The starting design is a nanobody set against a lipocalin-like domain-containing protein from Chitinophagaceae.

Target: MKTASRLLALLCLCALFSCRAEPVDYNDNTAAYLTMGQWKVRECVGDGVPAADLTAYSLQFTNDGHFTARRNGQVLEGNWDLRRHPDGQSLQLRLDDSNNELAPVSNTWSLRYSDPNELKLERSGAALHLGRP

Starting design: EVQLVESGGGVVQPGGSLRLSCVASRIDFSDYGMAWYRQTPGNQRDWLATIQASDYIFYADSVKGRFTVSRDNAKNTVYLQMNSLRPEDTALYYCRDLSDGYWGQGTLVTVSS

Modelled complex:
Amino acid sequence: MKTASRLLALLCLCALFSCRAEPVDYNDNTAAYLTMGQWKVRECVGDGVPAADLTAYSLQFTNDGHFTARRNGQVLEGNWDLRRHPDGQSLQLRLDDSNNELAPVSNTWSLRYSDPNELKLERSGAALHLGRP
Amino acid sequence: EVQLVESGGGVVQPGGSLRLSCVASRIDFSDYGMAWYRQTPGNQRDWLATIQASDYIFYADSVKGRFTVSRDNAKNTVYLQMNSLRPEDTALYYCRDLSDGYWGQGTLVTVSS
């Protein structure tokens, strides 16, 4: 128990120091990842998410703070803004017209993970996972 | 609603500098990104620069190296420092909030001899 307790404390400290991809300086590359190429909705699940298949949408983010969402010639437009908080980052997505099936995406999402190929986002009761086409 | 007021425009010679300001009326200014655009008669507004709430900054290629965007959250203000101005920079300059997409009224910059 004492050895396990010390190992658990070390793991907690390591999680605070080494496992934390700390964006404290916010020179991280999440904004660059977002604006490079296209993204696919891999999963959007949770409370308030309609039954519609949102995985058919692809997203593109541009440097001017706009994004587009496309499905079979349908184009929806909105704005994005990456925000900094004391406890992490969030991605605000706001559709120009929220009266559509993508309305659940039009929200503020806590950023849980990002790299050049995937973004994992969550909010209370919902998750949004973006990947490459 | 958001009210945005640009200022700092004027007449300047080629090679000169101007600093534009955009004051926002929202108390939650630090939570939102801002962008600068310009427009010449008969044309669409051209995006110039974005400064996100997280302080990520993007520039259009046409102004990169000459223009600098910055913000002062204590003053609810975003700035556009314009250096090495050219006659083709003559335009009406606008700021835009990234939250609701409102535009300011614009401030005129004229670059001429």

Predicted structures and the interface scores drawn from them underlie every verdict here, so contacts and outcomes alike are computed rather than measured. Numbering is sequential along each chain and follows no antibody scheme.

The nanobody's CDR1 and CDR2 lie along a target strand, with backbone hydrogen bonds to D81, L82 and R83. Its Y56 and F58 reach a neighbouring helix, while W47 and T50 meet the target loop holding N63 and D64. CDR3 contacts the target's G65, H66 and R94. All substitutions are in the binder, and each mutant is built from, and compared with, the best design so far.

## R96W

The binder's R96, in CDR3, hydrogen-bonds to the target's H66. With R96W, the mutant is far inferior by the score to the starting design, and no reliable pose is predicted. A rigid indole probably cannot reproduce the reach and hydrogen bonding of arginine in this polar spot.

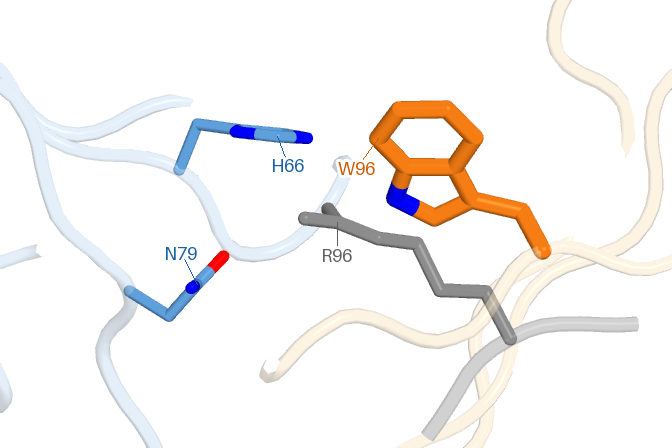
R96W near the target's H66 and N79, with the old side chain gray, the new one orange and target residues blue. Dashes in these pictures mark polar contacts in a single prediction; the text goes by what most predictions agree on, which may be fewer bonds.

## G33F and S99V

The binder's G33 makes a backbone hydrogen bond to the target's D81, and S99 bonds to the target's R94. Combining G33F and S99V gives a far inferior score and no trustworthy placement. A phenyl ring may crowd the strand that glycine approaches so closely, but the two effects cannot be separated.

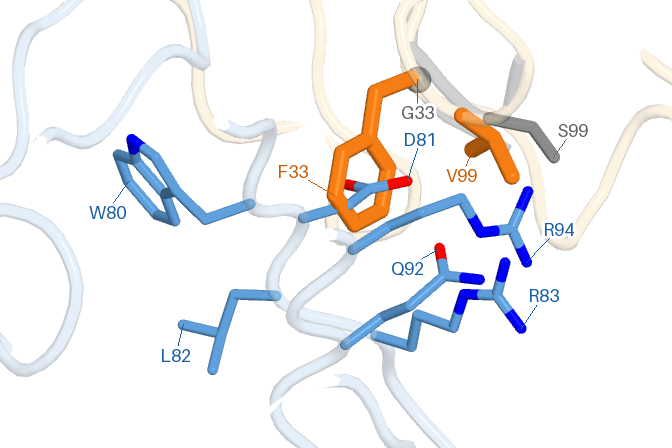
G33F and S99V, laid onto the earlier pose, with target residues W80 to R83, Q92 and R94.

## S54D

In CDR2, S54 hydrogen-bonds to the backbone of the target's L82 and rests against R83 and R84. S54D proves far inferior by the score, leaving the binder's position uncertain. Nearby arginines might seem to invite an acid, but a site so close to the target backbone may accommodate little other than serine.

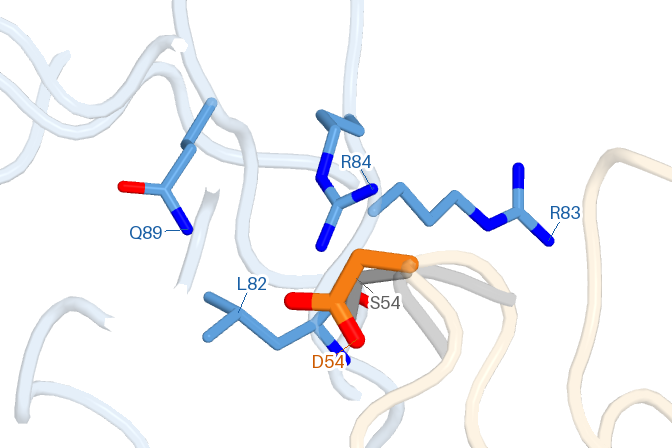
S54D on the earlier pose, beside the target's L82, R83, R84 and Q89.

## F58H and L98V

The binder's F58 lies against the target's A31, N63 and W80, and L98 touches the target's G65. By the score, F58H with L98V is far inferior, and the complex cannot be modelled with confidence. Histidine is more polar than phenylalanine and valine is shorter than leucine, so either could weaken the nonpolar contact.

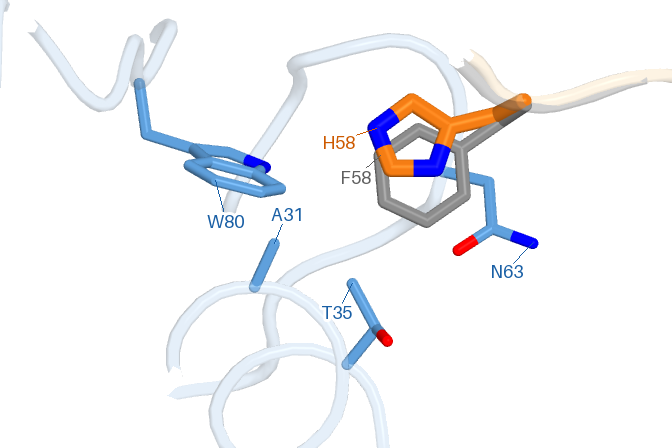
F58H, overlaid on the earlier pose, among the target's A31, T35, N63 and W80.

## T50E and D100E

The binder's T50 hydrogen-bonds to the backbone of the target's N63, while D100 forms a salt bridge with the target's R94. The mutant carrying T50E and D100E scores as far inferior, with no dependable pose. Glutamate at 50 would lose the hydroxyl and bring a negative charge near the target's D64, though this pair alone cannot assign blame.

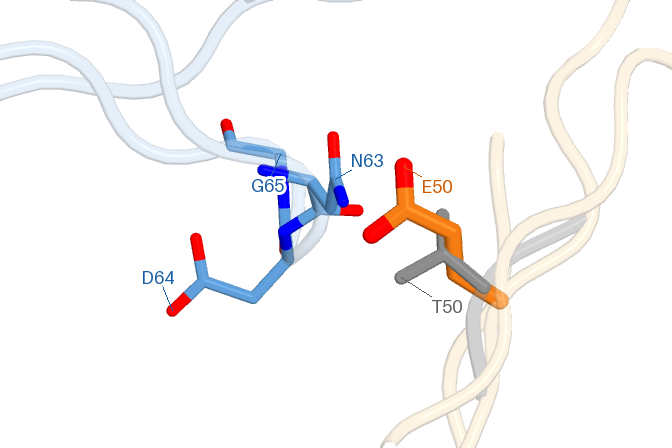
T50E, placed on the earlier pose, next to the target's N63, D64 and G65.

## Y56D

Y56 in CDR2 hydrogen-bonds to the target's D28 and lies against that residue, A31 and L82. Y56D leaves the score about level. The aspartate still touches the target's A31 and forms a salt bridge with R84, while the binder's A53, S54 and L98 pick up contacts. These gains plausibly offset the lost ring. The starting design remains the best design so far.

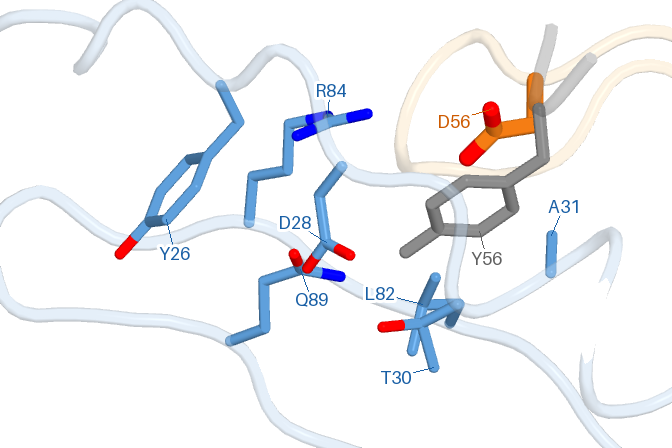
Y56D with nearby target residues, including D28, A31, L82 and R84.

## D28I

The binder has its own D28, in CDR1, which makes no lasting contact with the target. D28I is far superior by the score and becomes the best design so far.

The isoleucine makes no lasting contact either. Elsewhere, the binder's A53 now touches the target's R83, and L98 touches D81, but both contacts also appeared with Y56D, so they do not explain the gain. An effect on the shape of CDR1 is one possibility.

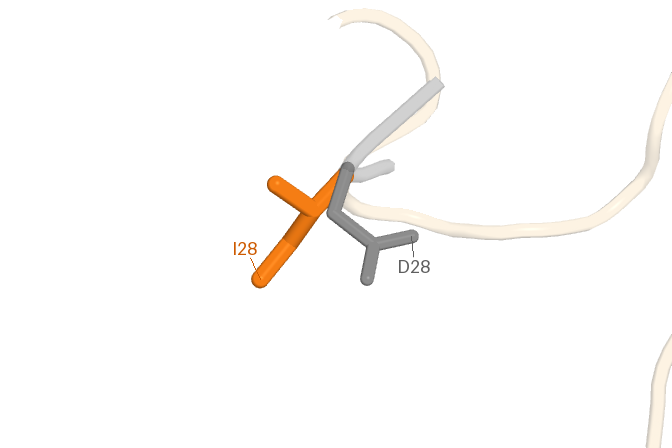
D28I in the binder, with no target residue close enough to be drawn.

## Y32R and S54A

The binder's Y32 only grazes the target's D81, R83 and Q92, while S54 touches L82 and R83 and shares a backbone hydrogen bond with L82. Together, Y32R and S54A are far inferior by the score, and no convincing pose emerges. Arginine could be repelled by the target's R83, or the serine hydroxyl may help hold CDR2 in shape.

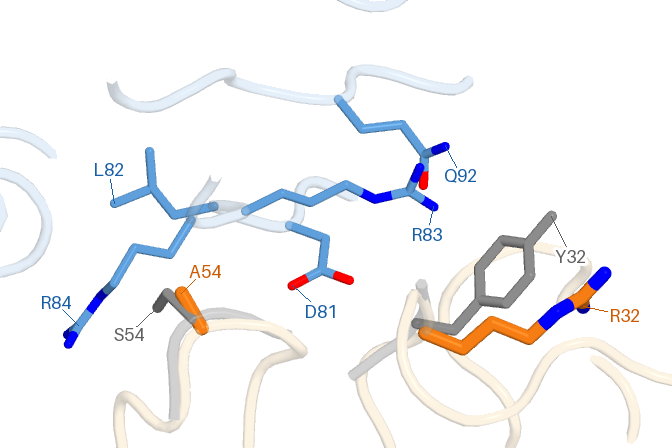
S54A and Y32R beside target residues D81 to R84 and Q92.

## S54L

S54L alone replaces the serine that sits against the target's L82 and R83. The score is far inferior, and the prediction settles on no clear pose. Since acidic and hydrophobic replacements both fare badly, the likely requirement is a small side chain that lets the two backbones meet.

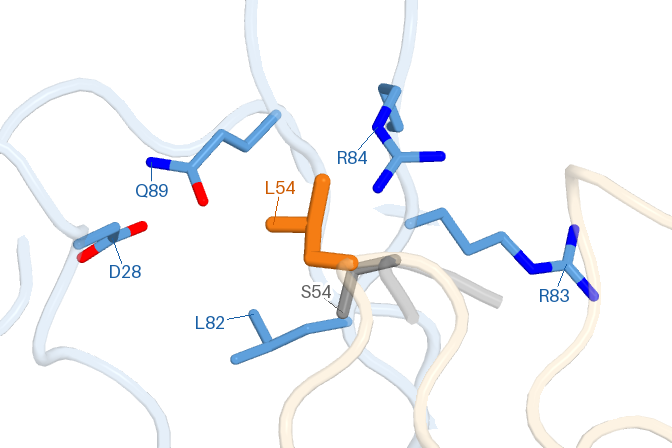
S54L near the target's D28, L82, R83, R84 and Q89.

## A35M

The binder's A35 lightly brushes the target's D64. Lengthening it through A35M yields a mutant far inferior by the score, without a credible docked arrangement. There may be no room for methionine here, as a faint contact need not mean an empty pocket.

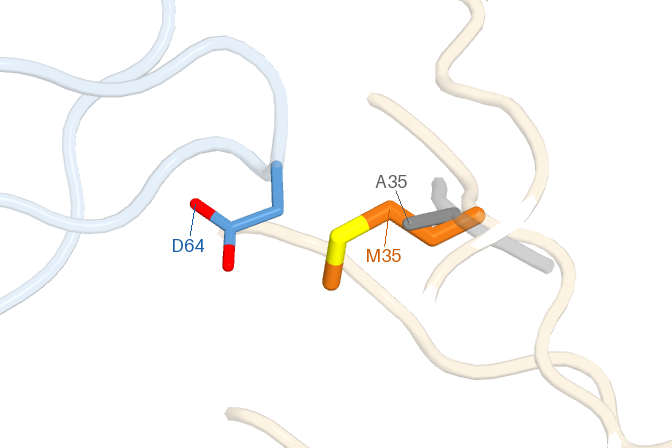
A35M next to the target's D64.

## S99I and G101H

In the best design so far, S99 hydrogen-bonds to the target's Q92, and G101 scarcely reaches the target's N79. S99I with G101H is superior by the score, and both are carried forward alongside D28I.

I99 spreads across the target's N79, W80, D81, Q92 and R94, while H101 leans on N79 and hydrogen-bonds to it. The larger side chains probably cover strand surface that was underused, though neither can be credited alone. That a branched hydrophobic residue fits at 99 also points toward G33F as the problem in the earlier pair with S99V.

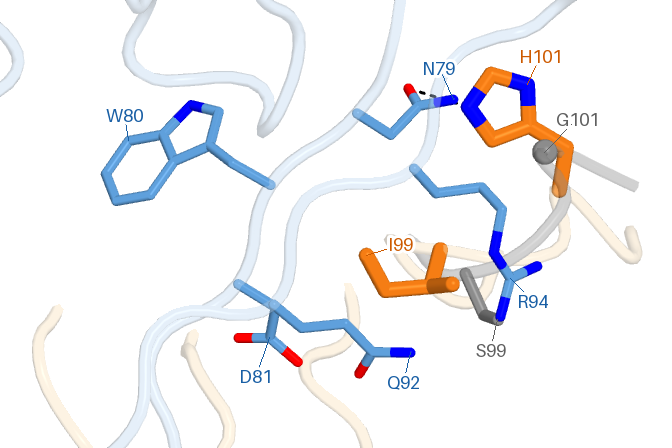
S99I and G101H against the target's N79, W80, D81, Q92 and R94.

## A53K

The backbone of the binder's A53 hydrogen-bonds to the target's D81 and L82, and the residue also touches R83. The score marks A53K as far inferior, and the pose becomes unreliable. Lysine might in principle pair with the target's D81, but more likely it crowds the closely joined backbones or is repelled by R83.

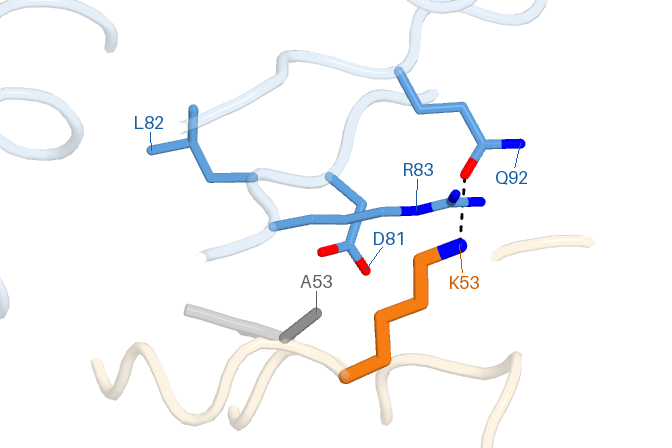
A53K beside the target's D81, L82, R83 and Q92.

## Q52L

Q52 in CDR2 rests against the target's W80. The Q52L mutant is superior by the score and takes over as the best design so far. Leucine keeps the same partner, so the benefit probably lies in the chemistry: a nonpolar side chain suits the tryptophan ring and avoids partly burying an amide.

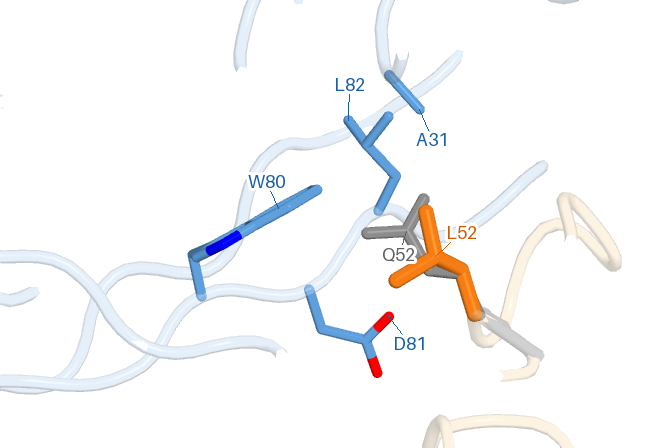
Q52L with the target's A31, W80, D81 and L82.

## D31A and R96H

The binder's D31 touches the target's R83 and bonds to it through the backbone. R96 now hydrogen-bonds to the target's N79 and the backbone of D64. With D31A and R96H, the mutant is inferior by the score.

Alanine keeps the backbone bond but loses the other contact with R83, and histidine holds no steady contact. Together with R96W, this suggests that position 96 needs arginine's reach, although D31A may share the cost.

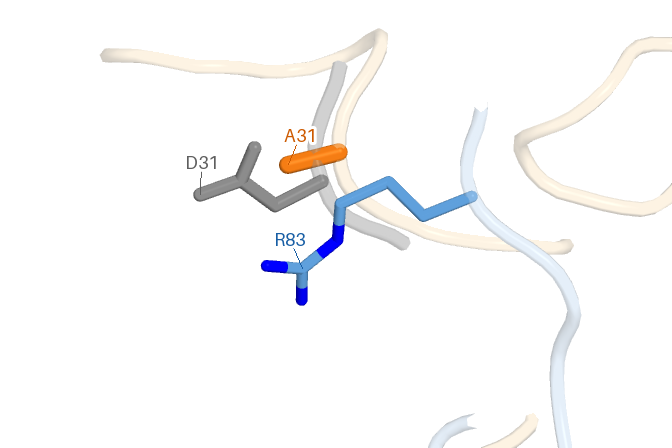
D31A beside the target's R83.

## F58W and D100T

The binder's F58 sits among the target's A31, T35, N63 and W80, and D100 pairs with the target's R94. Introducing F58W and D100T produces an inferior score. Tryptophan keeps all four partners and the binder's S54 gains a hydrogen bond to the target's L82, but threonine loses hold of the target. The missing salt bridge is the visible loss, though the bigger ring may also fit less well.

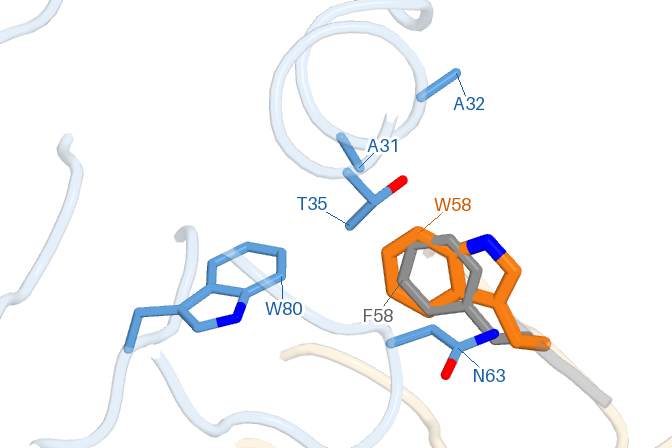
F58W among the target's A31, A32, T35, N63 and W80.

## D100E

D100E alone lengthens the acid that pairs with the target's R94. By the score it is essentially unchanged, and the best design so far keeps D100. Glutamate preserves the salt bridge, suggesting that charge matters more than length here. It also makes T50E the likelier cause of the earlier pair's result, although that mutant had a different background.

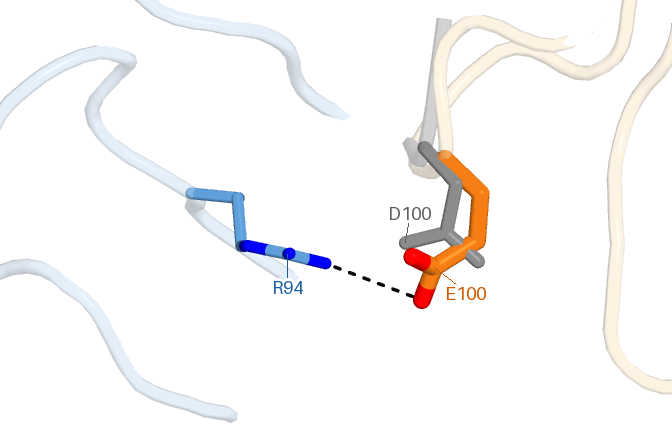
D100E with the target's R94.

## L52T and F58L

The binder's L52 and F58 both touch the target's W80, and F58 also meets A31, T35 and N63. Shrinking both, with L52T and F58L, leaves the mutant far inferior by the score.

Threonine still touches W80, but leucine at 58 retains only N63. The binder's R96 loses its bond to the target's N79, while S54 gains contacts with L82 and R84. Thinner nonpolar cover over W80 and the helix is a likely cause, with the share of each substitution unknown.

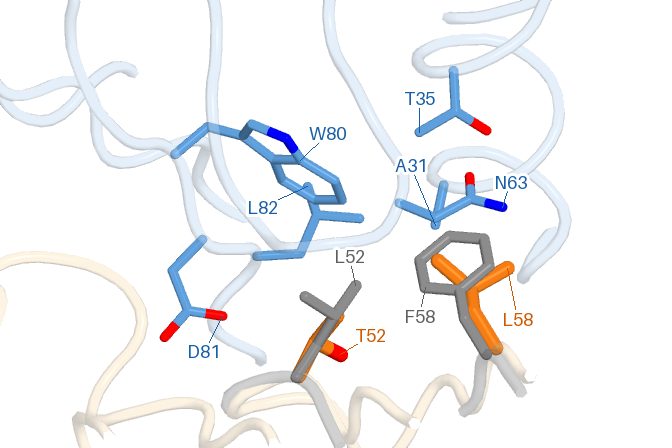
F58L and L52T near the target's A31, T35, N63 and W80.

## The resulting design

The overall best carries D28I, Q52L, S99I and G101H. It is far superior by the score to the starting design, and its interface is predicted with confidence.

Final design: EVQLVESGGGVVQPGGSLRLSCVASRIIFSDYGMAWYRQTPGNQRDWLATILASDYIFYADSVKGRFTVSRDNAKNTVYLQMNSLRPEDTALYYCRDLIDHYWGQGTLVTVSS

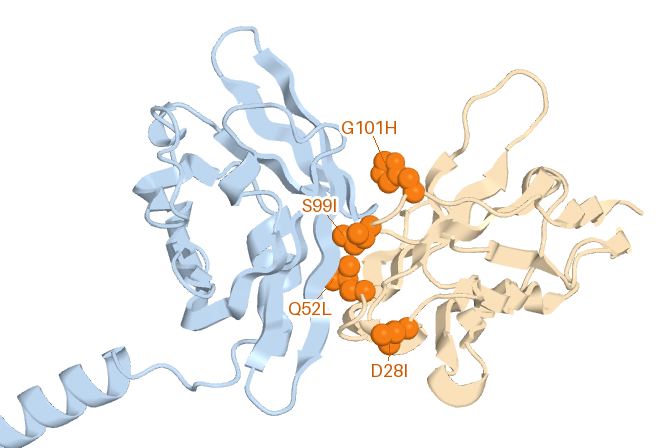
The whole final complex, with the target pale blue, the binder pale orange and the side chains that differ from the start as orange spheres.

The predictions favor a binder that holds its backbone close to the target's D81 to R83 strand, using small residues: G33, A53 and S54. They favor nonpolar cover for the target's W80, with leucine at binder position 52 and phenylalanine at 58, which also reaches the helix. At the target loop around N63 and D64, the preferred design keeps A35, W47 and T50.

In CDR3, the predictions favor arginine at 96 for the target's D64 and N79, either acid at 100 for R94, and the pairing of I99 with H101 across the strands. Binder position 56 accepts tyrosine or aspartate, and isoleucine at 28 helps without a steady contact. The changes to avoid for predicted binding are added bulk at 35, 53 or 54 and replacement of R96. On the weaker evidence of paired substitutions, so are a large residue at 33, an acid at 50, smaller side chains at 52 and 58, and loss of the charge at 100.